# Design review: a nanobody against HutD

An aspartate in a loop of HutD, from Roseobacteraceae, was the most distinctive residue of this site: the starting nanobody met it with an aromatic ring, a backbone hydrogen bond and a salt bridge. All structures and binding changes here were computed, not measured in the lab.

Target sequence: MSTPIRVVRTDDWTEMPWLNGGGTTSEIAAHKEGDAWLWRLSTAIVAQDGPYSQFPGLTRISTVIAGAGTDVADKSGGDWQRITPFAPIRLEGHRQVQGRLVDGPIRFLNLFFDPTRLFASVAVTQLDGDRMTDPHETMVFCVEGQCDIGTSPGVGVKAMDLACCVPASQRLSGRASLVLISLNWIR

Starting nanobody: EVQLVESGGGLVQPGGSLRLSCAASGFRVMFYYMSWVRQAPGKGLEWIGRINGLFEAKYNPSLESLVTISRDNSKNTLYLQMNSLRAEDTATYYCARYKPGGSDKDSVNGLDVWGQGTTVTVSS

Predicted complex (target, then binder):
Amino acid sequence: MSTPIRVVRTDDWTEMPWLNGGGTTSEIAAHKEGDAWLWRLSTAIVAQDGPYSQFPGLTRISTVIAGAGTDVADKSGGDWQRITPFAPIRLEGHRQVQGRLVDGPIRFLNLFFDPTRLFASVAVTQLDGDRMTDPHETMVFCVEGQCDIGTSPGVGVKAMDLACCVPASQRLSGRASLVLISLNWIR
Amino acid sequence: EVQLVESGGGLVQPGGSLRLSCAASGFRVMFYYMSWVRQAPGKGLEWIGRINGLFEAKYNPSLESLVTISRDNSKNTLYLQMNSLRAEDTATYYCARYKPGGSDKDSVNGLDVWGQGTTVTVSS
């Protein structure tokens, strides 16, 4: 029996300022087994240059969903890589990474997941009309605009809403910038 | 092509209110610092304020109580709400985009894309 589509709205977030004052993080949704995350979706406002937190044992896929972007590099040195808006980047969670803002603050959407338990991917799409989800696209995050998911009755998401537990092959309708998250369990 | 188009100007009576719109094309306003600037007849440019991609706005202190800058990302549109208008608010109003990476976001300096403007006349 499939789980009903659950919508997480911004009022449901738990926001925590960073100790150094350089940003905030809000957890949007998570799935745990015991004390360990299998996956976690969060959003962060990054207002200053500096190091990013490490998450040993997890893989991170980060997407800039507001602001001009950031350069990133390993703290040990190396070339800076530019992360542009709407371009997801995969980072191993054990890496010591620092960021350098391109032009003012940004907002990340961050997916963390246990790569021994699932494959995950993140894609940004511009919806104008109708689109069917792929079989493993189980989460839909609306960056801007609005989108209806499914039919009879469908559920609606607006800017900054997350729909999770999306069943296979659902109709998406509307006009929105969406982050589509695929989860494909290994075990 | 990058373009800004203002609308909503016109004749308004003293004490009235007006909301100006600025439609952007060729880029997403949510990724930039955006500004409103005005120019009264025979005068220089006056910076009204700016807003960044995270909805953080800052205003010219002399206008702060009279104006509000906002935007709607889904329409890629910037707004200027003006209240309690007076004859000295008669001007051409421009929206503009700051060049990314510049250090000055608190003046008319560093603006690289401008609209053609919309004229507001405050008169009985």

Numbering runs sequentially along each chain, not by an antibody scheme, and the aspartate is target D103. Every swap was made in the binder and judged against the reference, the best design at that point.

## CDR1 and CDR2 across the strands and loops

Following R28V, the nanobody was predicted to bind HutD far less tightly than the starting design, which remained the reference. R28, in CDR1, had only grazed target S177, yet the valine variant could not be placed with confidence. So light a contact did not explain the loss, though arginine's reach or charge may have mattered.

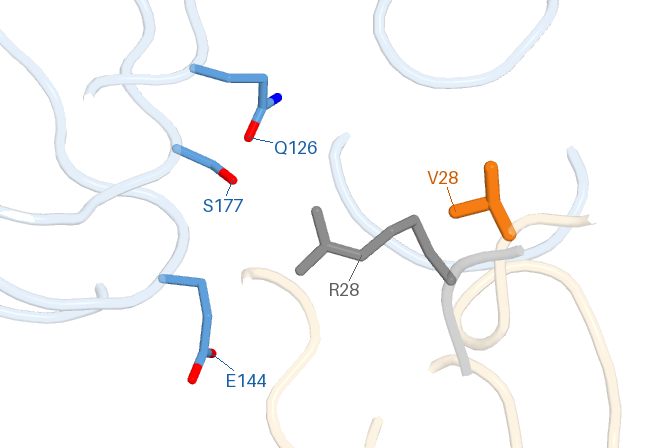
R28V is shown with the old side chain in gray, the new one in orange, and target Q126, E144 and S177 in blue. In every panel, a dashed line is a polar contact in that particular model; the text counts only contacts that most of the models share.

Consider Y33W with L54N, which worsened predicted binding and was dropped. Y33 in CDR1 had rested against target D103 and G104, and L54 in CDR2 among target I45, A66, P105 and I106. No reliable pose remained. A polar amide probably suited that hydrophobic patch poorly, but the larger ring could also have been responsible.

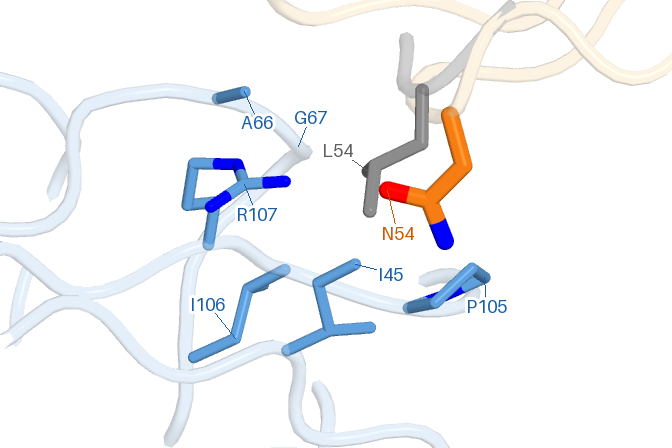
L54N is laid onto the earlier pose, among target I45, A66, P105 and I106.

What happened to modelled binding with F31N was that it stayed about level, so the reference stood. F31 in CDR1 had lain against target G67, P85 and F86, whereas asparagine kept only P85. The ring's wider coverage seemed dispensable in this background.

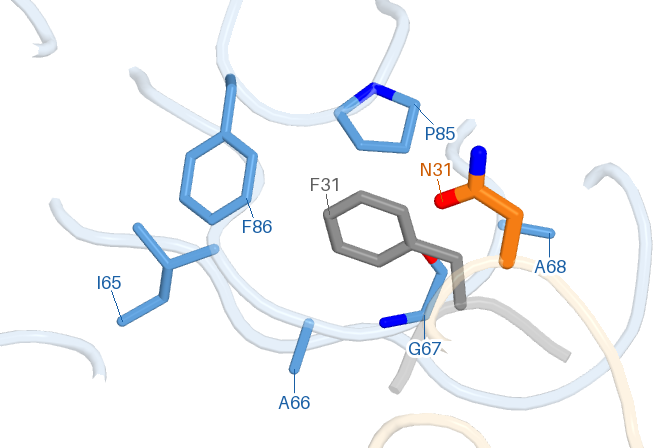
F31N is shown beside target G67, P85 and F86.

## The D103 loop and the strand at S177

Our calculations indicated that G101D strongly disfavored complex formation, and it was set aside. The backbone of G101, in CDR3, had hydrogen-bonded to target D103; the variant had no dependable pose. Bringing one carboxylate close to another plausibly caused repulsion.

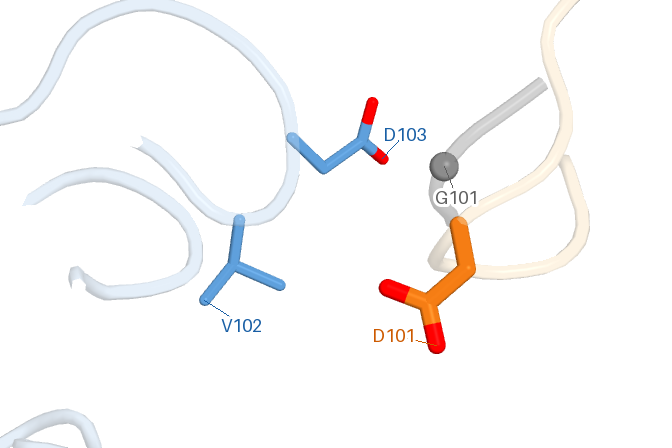
G101D is shown with target V102 and D103.

Following K105Y, the binder was expected to hold the target much more weakly, so lysine stayed. K105 in CDR3 had formed a salt bridge with target D103. Neutral tyrosine could not supply that charge pairing, which may be why the complex became uncertain.

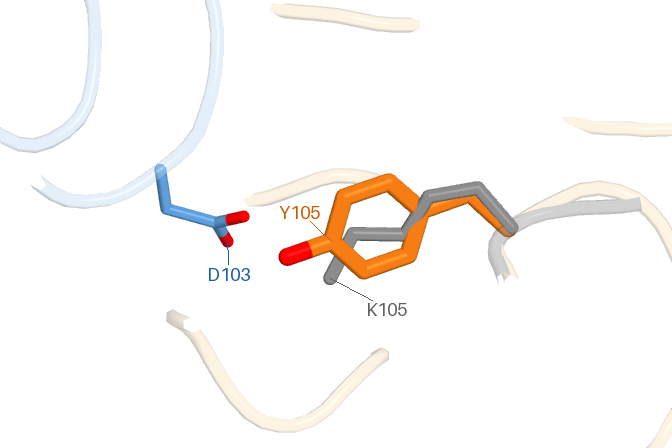
K105Y is overlaid on the earlier pose beside target D103.

Consider next R28M, which sharply worsened computed binding and was discarded. In place of arginine's slight contact with target S177, there was no trustworthy pose. Methionine is long and flexible but fared badly as valine had, suggesting that the charged group mattered more than length alone.

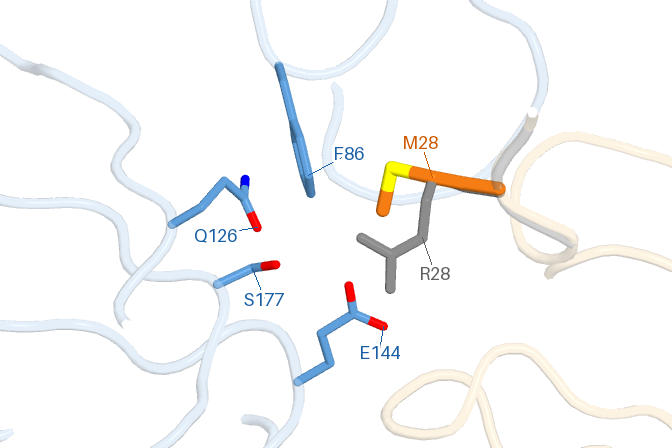
R28M is laid onto the earlier pose near target F86, Q126, E144 and S177.

With Y33K, predicted binding went down steeply, and the reference was unchanged. Tyrosine had covered target D103 and G104, while the lysine variant found no convincing placement. A positive charge might seem suited to an aspartate, but the site apparently preferred tyrosine's flat ring against this loop.

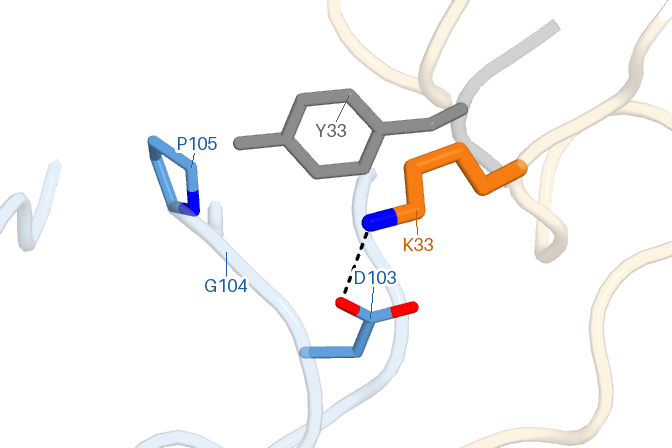
Y33K is shown with target D103, G104 and P105.

## The CDR2 margin and the CDR3 and CDR1 contacts

Our calculations indicated that F55G with G102Y strongly favored complex formation, and this design became the reference. Binder position 55, in CDR2, had no consistent target contact before or after, and position 102, in CDR3, only brushed target D103 either way. The contacts did not explain the gain. Removing a glycine from one loop and adding one to another may have altered their shapes, but neither swap was tested alone.

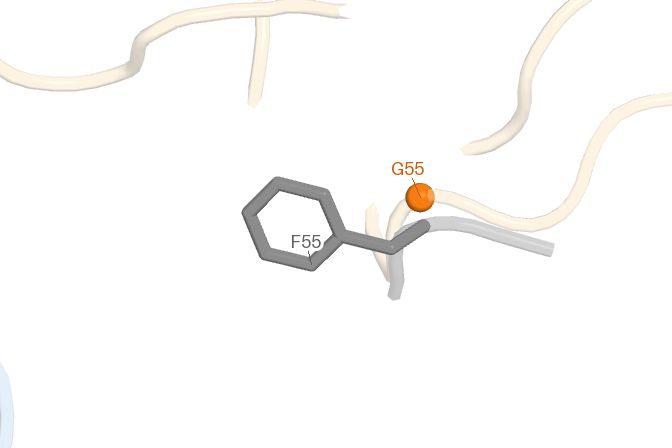
F55G is shown with no target residue close enough to draw.

Following F31Y and G101D together, the nanobody was predicted to bind far less tightly, and neither swap was kept. Binder F31 had touched target A66, G67, P85 and F86 in this reference; tyrosine retained only P85. Binder D101 preserved the backbone hydrogen bond to target D103 but put a like charge beside it.

Elsewhere, binder M30 gained contact with target F86 but lost its backbone hydrogen bond to G67, and binder R28 lost the salt bridge to target E144 that the reference had formed. G101D was the likelier cause, given its earlier result alone, though F31Y could not be cleared.

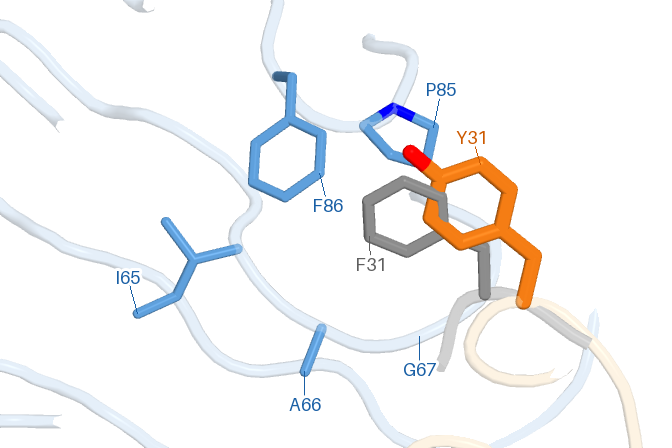
F31Y is shown near target A66, G67, P85 and F86.

Consider D104G with K105Y, which greatly weakened modelled binding and was also dropped. Binder D104 had made no lasting target contact, while K105 had paired with target D103. The variant could not be positioned reliably. Losing the salt bridge was again a plausible cause, and removing the neighboring acid did not compensate.

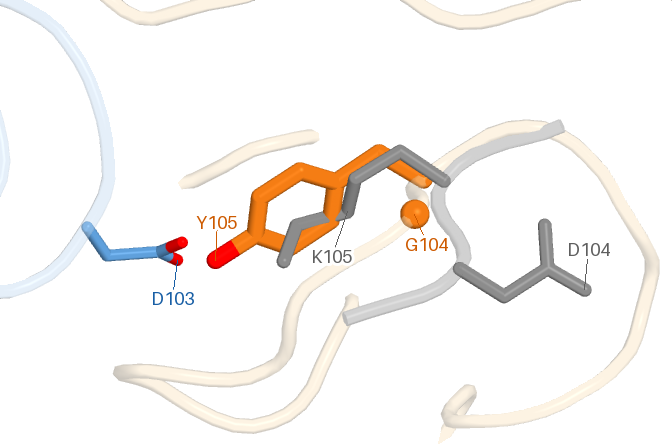
D104G and K105Y are overlaid on the earlier pose beside target D103.

## The CDR1 aromatics

What happened to predicted binding with Y32H was that it went up, and the swap joined F55G and G102Y in the reference. Neither tyrosine nor histidine held a steady contact with HutD. The benefit was presumably indirect, perhaps through the way the smaller ring let CDR1 settle.

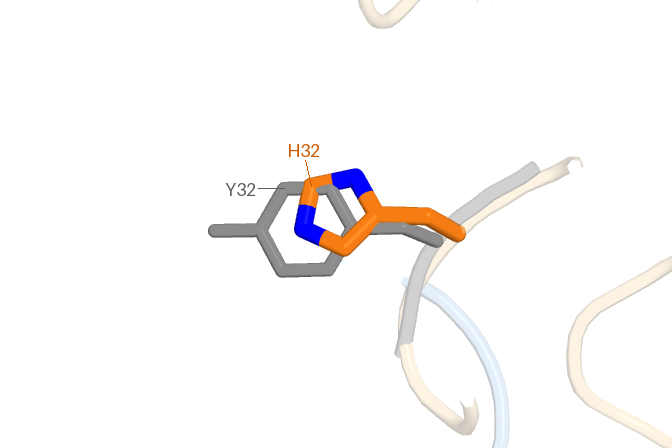
Y32H is shown with no target residue near enough to appear.

Our calculations indicated that F31L strongly disfavored the complex, so phenylalanine stayed. Its contacts with target G67, P85 and F86 shrank to P85 alone. F31N had lost the same contacts at no clear cost, so that loss was not a sufficient explanation. Leucine's shape or the changed background may have made the difference.

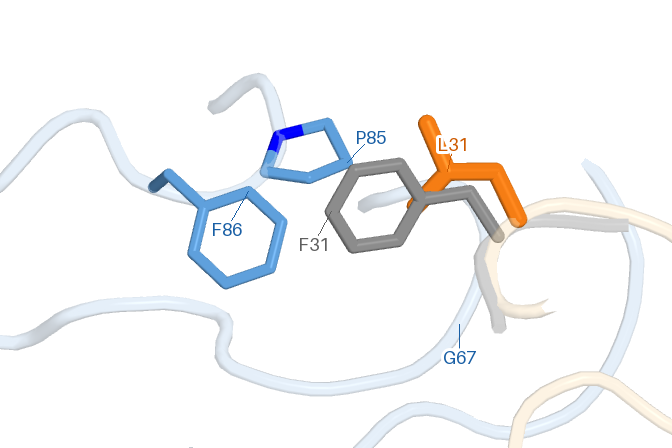
F31L is shown against target G67, P85 and F86.

## CDR3 and the hydrophobic patch

Following G101Y, the binder was expected to bind much less tightly, and glycine was retained. The backbone hydrogen bond to target D103 gave way to an uncertain pose. Because neutral tyrosine fared badly as well as aspartate, charge was probably not the only issue: this close approach may have needed glycine's small size or backbone freedom.

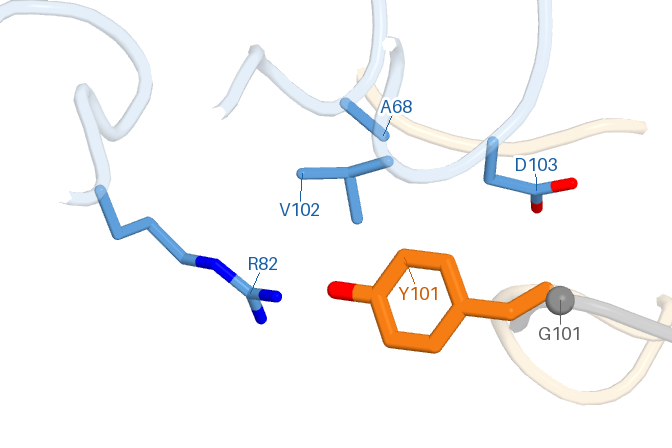
G101Y is laid onto the earlier pose near target A68, R82, V102 and D103.

Consider L54M, which made computed binding far worse and was not carried forward. Methionine kept leucine's contacts with target I45, A66, P105 and I106 and also reached R107, while binder M30 lost its contact with target A66. Branched leucine may have fitted the patch better than a longer, more flexible chain, however hydrophobic.

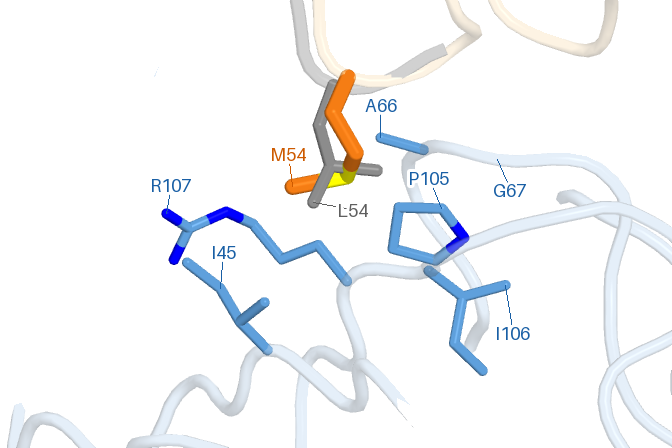
L54M is shown among target I45, A66, P105, I106 and R107.

With P100Y, predicted binding went up, and the swap was kept. Proline in CDR3 had only skimmed target D103, whereas tyrosine lay against A68, V102 and D103. The ring probably helped by covering surface across two target loops, although releasing proline's backbone constraint could have contributed.

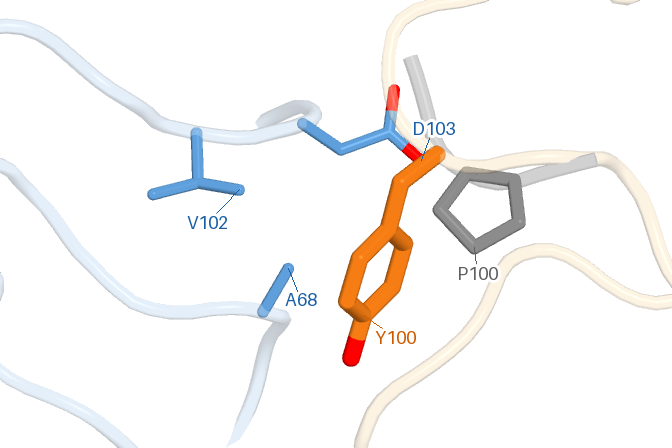
P100Y is shown against target A68, V102 and D103.

## The whole interface

The best design overall carried Y32H, F55G, P100Y and G102Y. It was predicted to bind far better than the start, with a confidently modelled interface.

Final nanobody: EVQLVESGGGLVQPGGSLRLSCAASGFRVMFHYMSWVRQAPGKGLEWIGRINGLGEAKYNPSLESLVTISRDNSKNTLYLQMNSLRAEDTATYYCARYKYGYSDKDSVNGLDVWGQGTTVTVSS

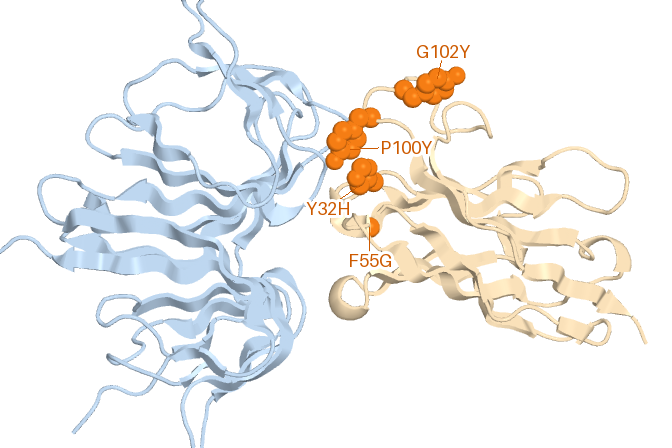
The final complex is shown with HutD in pale blue, the nanobody in pale orange, and the side chains that differ from the start as orange spheres.

The predictions favored a binder that surrounded target D103, with lysine at 105 for the salt bridge, glycine at 101 for the backbone hydrogen bond, and tyrosines at 33 and 100 for packing. They favored leucine at binder position 54 on the hydrophobic patch, and arginine at 28 paired with target E144, which framework N73 also touched. In CDR1, the M30 backbone bonded to target G67, and phenylalanine at 31 was the safest choice against target P85 and F86, although asparagine was tolerated in the starting background. Binder H32 and the G55 and Y102 pair were preferred despite little or no direct contact.

The predictions argued against removing the positive charge at binder position 28 or 105, putting an acid or a bulky ring at 101, using lysine at 33, and treating hydrophobic side chains as interchangeable at 31 or 54.